User: The target is the gammaproteobacterial methylated-DNA-[protein]-cysteine S-methyltransferase DNA binding domain-containing protein. How does this 64-residue minibinder sit on it?

Target: MNNTFDRFCLVLSQLPKGYVCSYGHLAKLAGLGGPRQSSQLLKHLPSDSTLPWYRVVNAQGKLADFVGADKQRLLLEAEGITFTSAGYIPRHYFL

Starting design: MNEEEEKMERLEVKMAFLKAFISNISEAARKGEISSEELEKAIKKLREFMEDFLEAWEKLIRQQ

A model of the two together, with the target as the first chain:
Amino acid sequence: MNNTFDRFCLVLSQLPKGYVCSYGHLAKLAGLGGPRQSSQLLKHLPSDSTLPWYRVVNAQGKLADFVGADKQRLLLEAEGITFTSAGYIPRHYFL
Amino acid sequence: MNEEEEKMERLEVKMAFLKAFISNISEAARKGEISSEELEKAIKKLREFMEDFLEAWEKLIRQQ
């Protein structure tokens, strides 16, 4: 059903530059069952999508240890996010 | 969903994000978990987000 995915994309499109949202909060705003469903819908974005997938992080502000993590960090830093020395995103960047 | 309803939904989502923004900055400030420099940056970005919200709202209101 496209309405769930369309709503997810609408919510994601409104997440402003320089800020992040947790998988769980994104799920709440999009009317999903939980953070796992947010993660699943992110993976379904087309590879050429302009939606800000990189602004979605875990609730602790730590980027997952995966191949794209360095790129995600660079994108967030380019938008003005300053990571802690421990590699976490401070709570005041969260929406 | 028609165009007006979609625009209103976008505004509602923006408002939800704005509420979270204010809440998280306020909490960080009360807990001493944000430096003065980061607080000033956050306030500047909040002003930008509020202006974006107001602009989107004004466009909706001024349309027919």

Advisor: The structures and binding outcomes here are all computed, not measured. On the binder's first helix, Val13 and Phe17 lie against target Val11 and Gln14, with Phe17 also reaching a patch of leucines. The second helix meets target Pro16, Tyr19, His92 and Tyr93. Each candidate is compared with the template, the best design so far.

User: Binder Glu9 forms a salt bridge with target Arg7 and touches Leu10. What consequence does E9R have for predicted binding?

Advisor: Essentially none, so the template stays. Arg9 rests against both residues despite sharing Arg7's charge, which suggests the salt bridge contributes little.

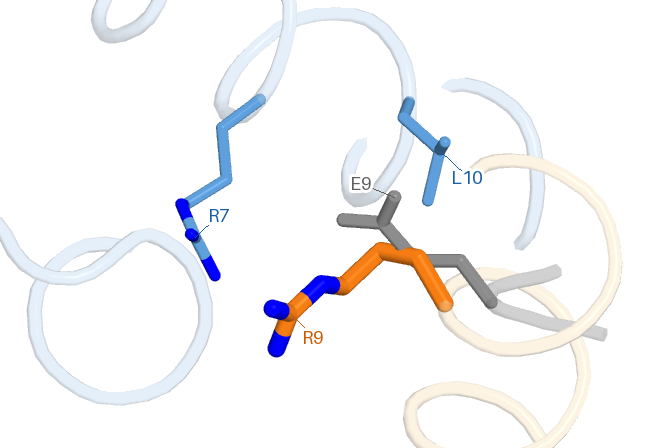
E9R beside target Arg7 and Leu10, with the old side chain gray, the new one orange and target residues blue. Each close-up shows one of several predicted models, with close polar atoms joined by dashes; only those that persist from model to model count as bonds in the text.

User: Binder Lys45 lies against target Tyr19 and hydrogen-bonds to the Glu79 backbone. How does binding shift, if at all, with K45L?

Advisor: Predicted binding shifts sharply downward. Leucine keeps the Tyr19 contact, but its side chain cannot hydrogen-bond. That loss probably outweighs the new bonds made by binder Glu38 and Lys41.

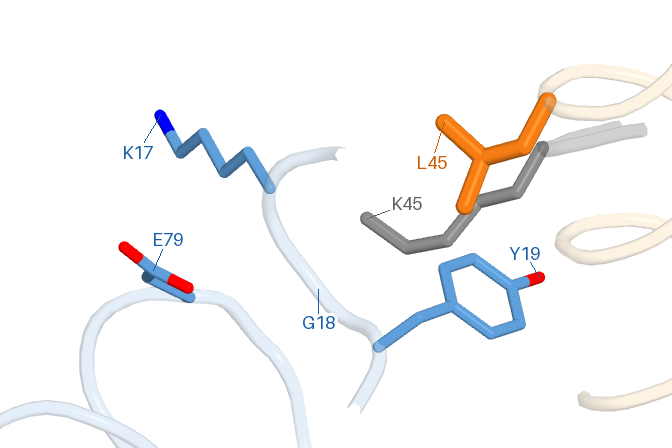
K45L with target Lys17, Gly18, Tyr19 and Glu79.

User: Binder Glu38 touches target His92 and hydrogen-bonds to Tyr93. Is E38R an improvement over the template?

Advisor: No, it's a predicted step backward. Arginine touches both rings but loses the hydrogen bond, so this spot may prefer an acceptor such as a carboxylate.

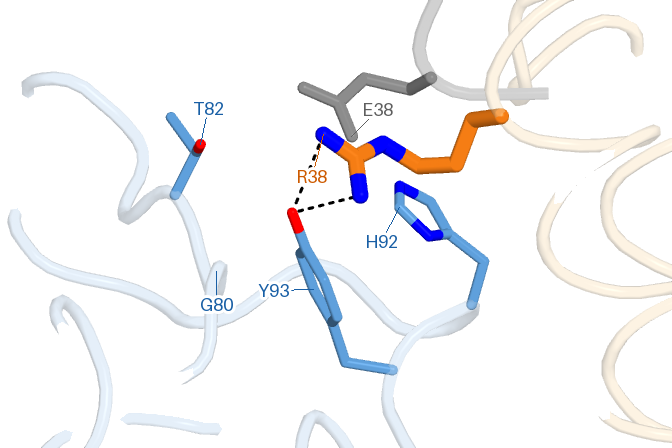
E38R with target Gly80, Thr82, His92 and Tyr93.

User: Binder Phe49 rests on target Pro16. Tell me whether F49K leaves binding better or worse.

Advisor: Worse, in the model. Lysine still reaches Pro16, but a flexible, charged chain is probably a poorer partner for proline than a flat aromatic ring.

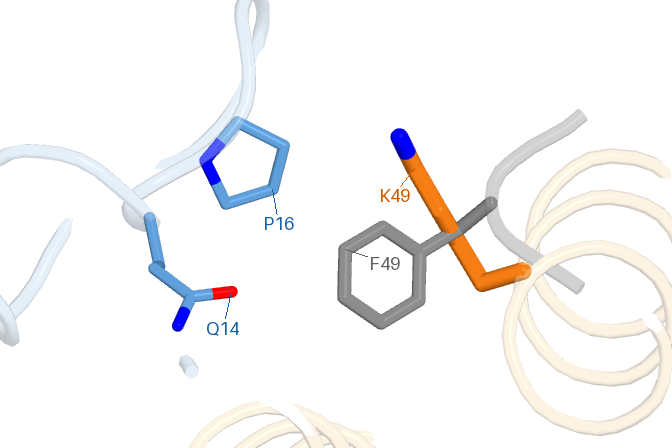
F49K with target Gln14 and Pro16.

User: Binder Asn24 hydrogen-bonds to the backbone of target Phe94. Is N24D predicted to bind more strongly?

Advisor: No, it is predicted to bind far more weakly. This candidate cannot be placed reliably, so its contacts are unknown. Aspartate lacks asparagine's hydrogen-bond donor and adds a negative charge, which may suit that backbone poorly.

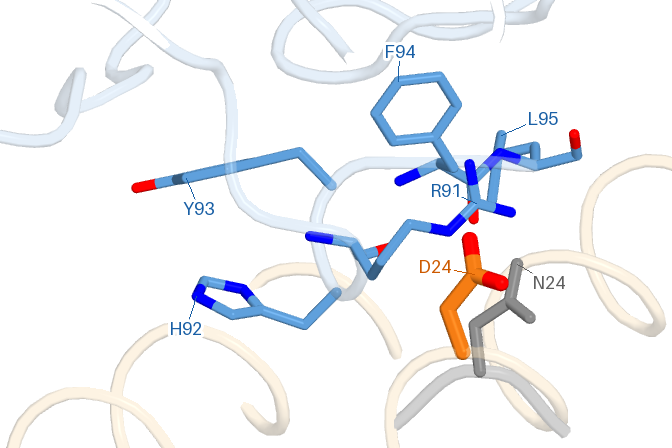
N24D laid onto the template's pose, beside target Arg91 through Leu95.

User: Binder Phe17 nestles among target Val11, Gln14, Leu15, Leu29 and Leu95. Is binding worse or better with F17M?

Advisor: Worse, by prediction. Methionine loses Val11 while keeping the others, and binder Lys14 loses its hold on target Gln14. The slimmer side chain likely fills this largely hydrophobic patch less well.

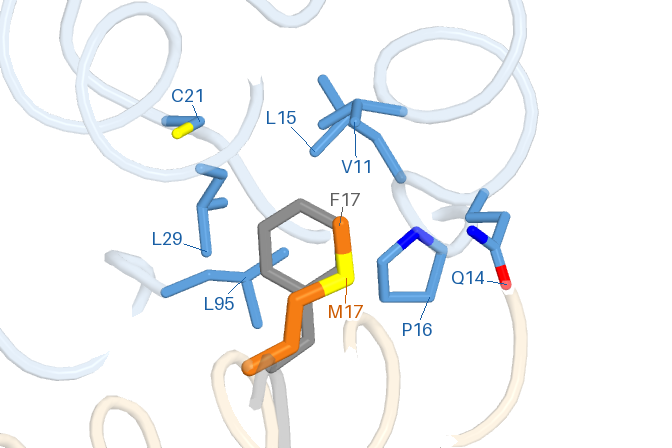
F17M with target Val11, Gln14, Leu15, Leu29 and Leu95.

User: Back to binder Lys45, with its contacts to target Tyr19 and the Glu79 backbone. What consequence does K45R have?

Advisor: Predicted binding becomes stronger, and this candidate becomes the template. Arginine keeps those contacts and adds a hydrogen bond to the backbone of target Lys17. Its broad guanidinium group probably bridges backbone carbonyls better than lysine's amine does.

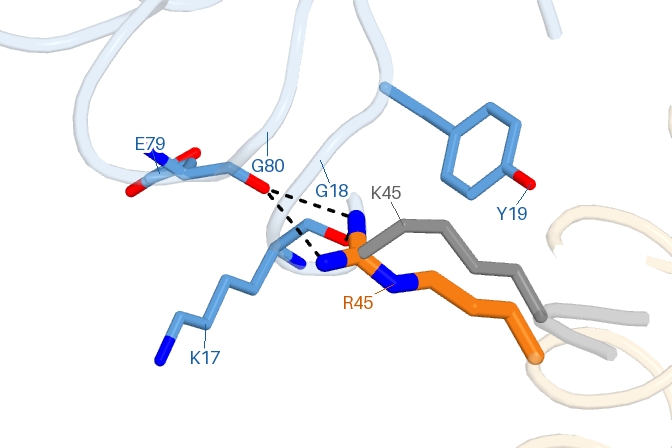
K45R with target Lys17, Gly18, Tyr19, Glu79 and Gly80.

User: Ile34, in the binder's loop, touches target His92. How does binding shift with I34L?

Advisor: It is predicted to shift downward. Leucine still meets His92, although binder Glu38 no longer does. The different branching may alter the local fit, but the contacts offer no clear explanation.

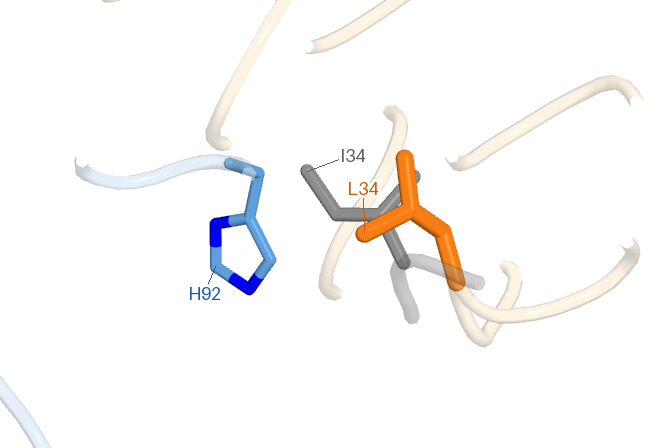
I34L with target His92.

User: Phe21, on the binder's first helix, lies against target Tyr19 and Leu95. Is F21A an improvement over the template?

Advisor: Yes, a large predicted improvement, and the template now carries both K45R and F21A. Alanine keeps only Tyr19, but binder Phe17 gains target Cys21 and His25, and binder Arg45 now bonds to the backbone of target Gly18. Removing the bulky ring may let these neighbors settle more snugly.

Some contacts disappear, including the packing of binder Lys14 on target Gln14 and of binder Glu38 on target His92. Those same losses are therefore unlikely, on their own, to explain earlier setbacks.

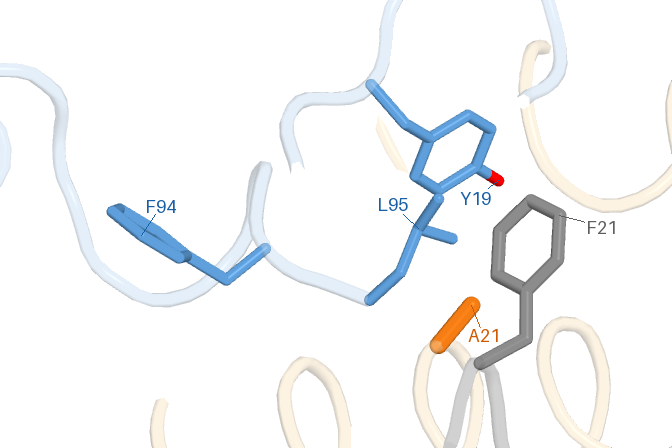
F21A with target Tyr19, Phe94 and Leu95.

User: Binder Lys31, late in the first helix, makes no lasting target contact. Does K31E leave binding better or worse?

Advisor: Neither; predicted binding looks about equal, so the mutation is not kept. Glu31 grazes target Arg91, which binder Asn24 and Glu27 now also touch. The opposite charges may be too loosely paired to matter.

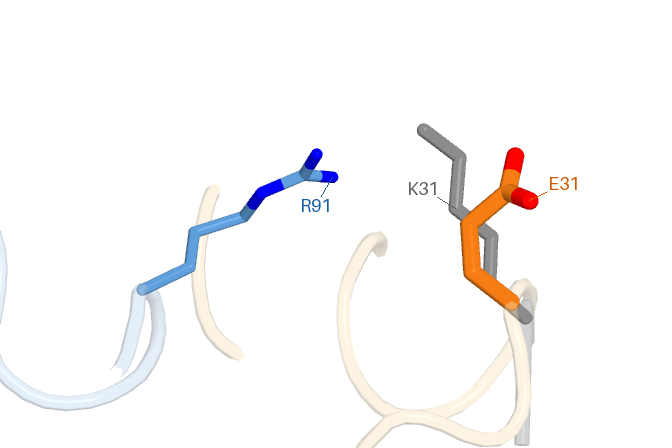
K31E with target Arg91.

User: Binder Glu9 still pairs with target Arg7 and touches Leu10. Is E9V predicted to bind more strongly?

Advisor: No, it appears comparable, and Glu9 stays. Valine keeps Leu10 and gives up the salt bridge, again suggesting that the bridge is dispensable.

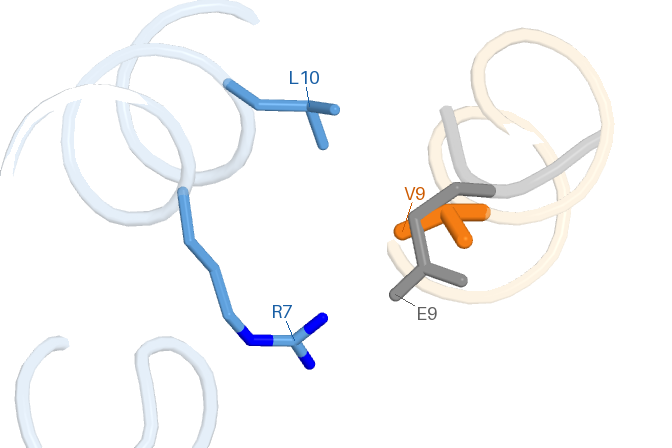
E9V with target Arg7 and Leu10.

User: Binder Arg45 bonds to the backbone of target Gly18 and lies against Gly18, Tyr19 and Tyr93. Is binding worse or better with R45Y?

Advisor: Worse, in the prediction. The binder adopts a different pose, with Tyr45 against target His25, Lys28, Leu29 and Leu95, and bonded to the Leu95 backbone. Tyrosine probably cannot reproduce arginine's interactions at the original site.

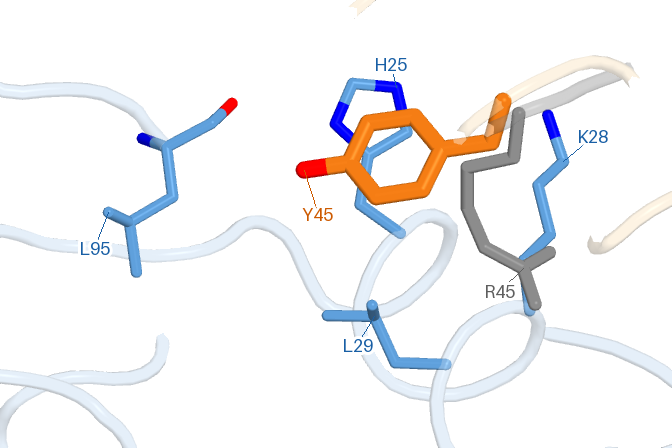
R45Y with the old binder laid onto the new pose, beside target His25, Lys28, Leu29 and Leu95.

User: Binder Glu12, on the first helix, has no persistent contact with the target. What consequence does E12S have?

Advisor: None to speak of in predicted binding, so the template stands. Serine does not engage the target either, which likely explains the tolerance.

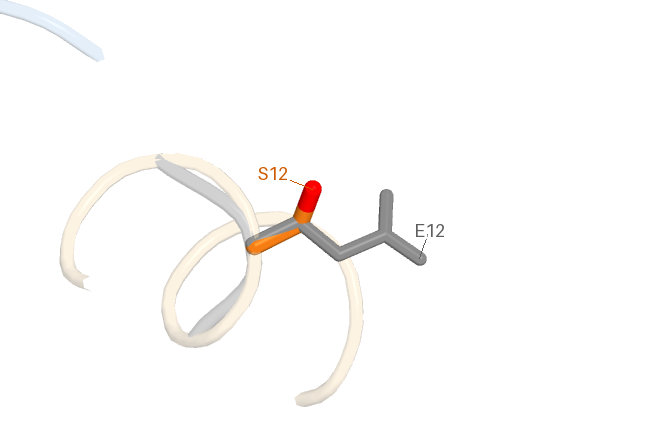
E12S, with no target residue near enough to draw.

User: Binder Glu27 also lacks a stable target contact in the template. How does binding shift, if at all, with E27D?

Advisor: It doesn't shift appreciably in the model, and Glu27 stays. Aspartate keeps the charge on a shorter side chain and likewise finds no regular partner.

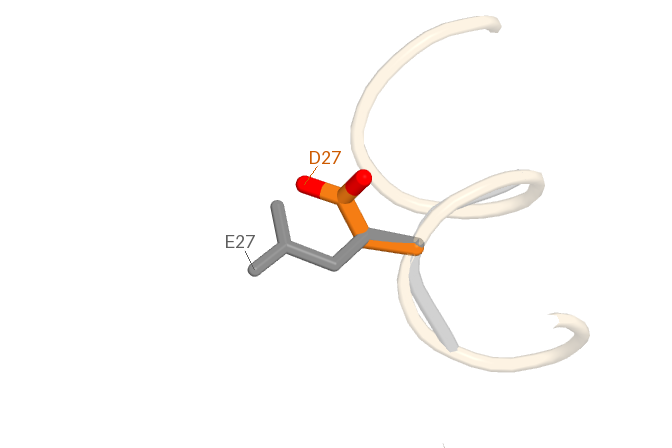
E27D, with no target residue close enough to show.

User: Binder Ala28 only brushes target His92. Is A28L an improvement over the template?

Advisor: No, it's predicted to be on par and is not kept. Leucine lies against target Arg91 and His92, while other contacts rearrange: binder Phe17, for example, trades target Cys21 and His25 for Pro16. The gains and losses may cancel.

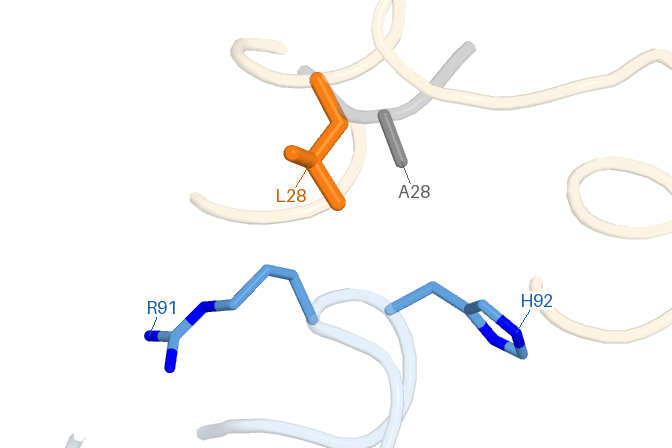
A28L with target Arg91 and His92.

User: Binder Glu6 makes glancing contact with target Leu10. Tell me whether E6D leaves binding better or worse.

Advisor: Neither; predicted binding is about equal, and the template stays. Aspartate only skims target Met1 and Leu10, probably too lightly to matter.

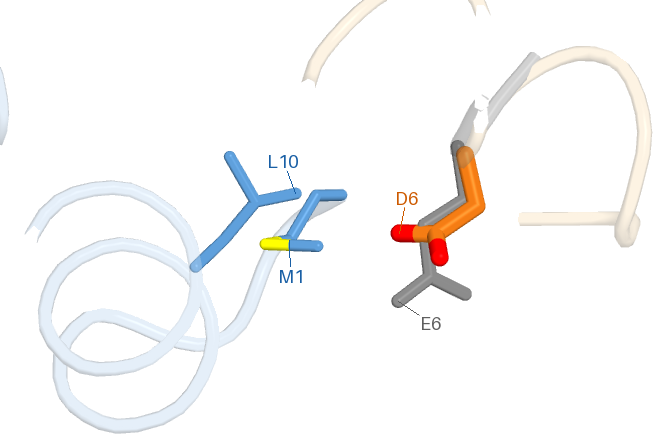
E6D with target Met1 and Leu10.

User: Which design comes out best overall?

Advisor: The one carrying F21A and K45R, which has a confidently modelled interface and is predicted to bind far better than the start.

Final design: MNEEEEKMERLEVKMAFLKAAISNISEAARKGEISSEELEKAIKRLREFMEDFLEAWEKLIRQQ

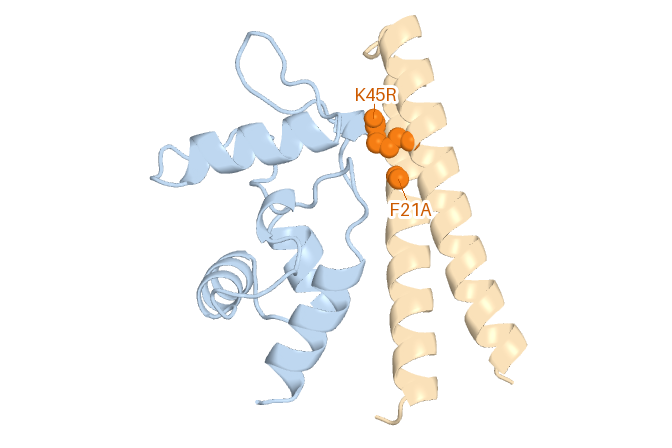
The whole final complex, with the target pale blue, the binder pale orange, and the F21A and K45R side chains as orange spheres.

User: What does this target want from a binder?

Advisor: On the binder's first helix, the predictions favor aromatic Phe17 in the hydrophobic patch around target Val11, Leu15, Leu29 and Leu95. They also favor a small alanine at 21 beside target Tyr19, and the neutral amide of Asn24 at the backbone of target Phe94.

On the second helix, they favor arginine at 45, donating to the backbone of the target loop around Gly18. Binder Glu38 supplies an acceptor for target Tyr93, and binder Phe49 a ring against target Pro16. In the connecting loop, isoleucine at 34 is preferred to leucine.

Binder positions 6, 9, 12, 27, 28 and 31 tolerate the mutations tried, with no clear gain. The predictions argue against a bulky ring at 21, methionine at 17 and positive side chains at 38 or 49. They also disfavor tyrosine at 45 and, more strongly, leucine at 45 or aspartate at 24.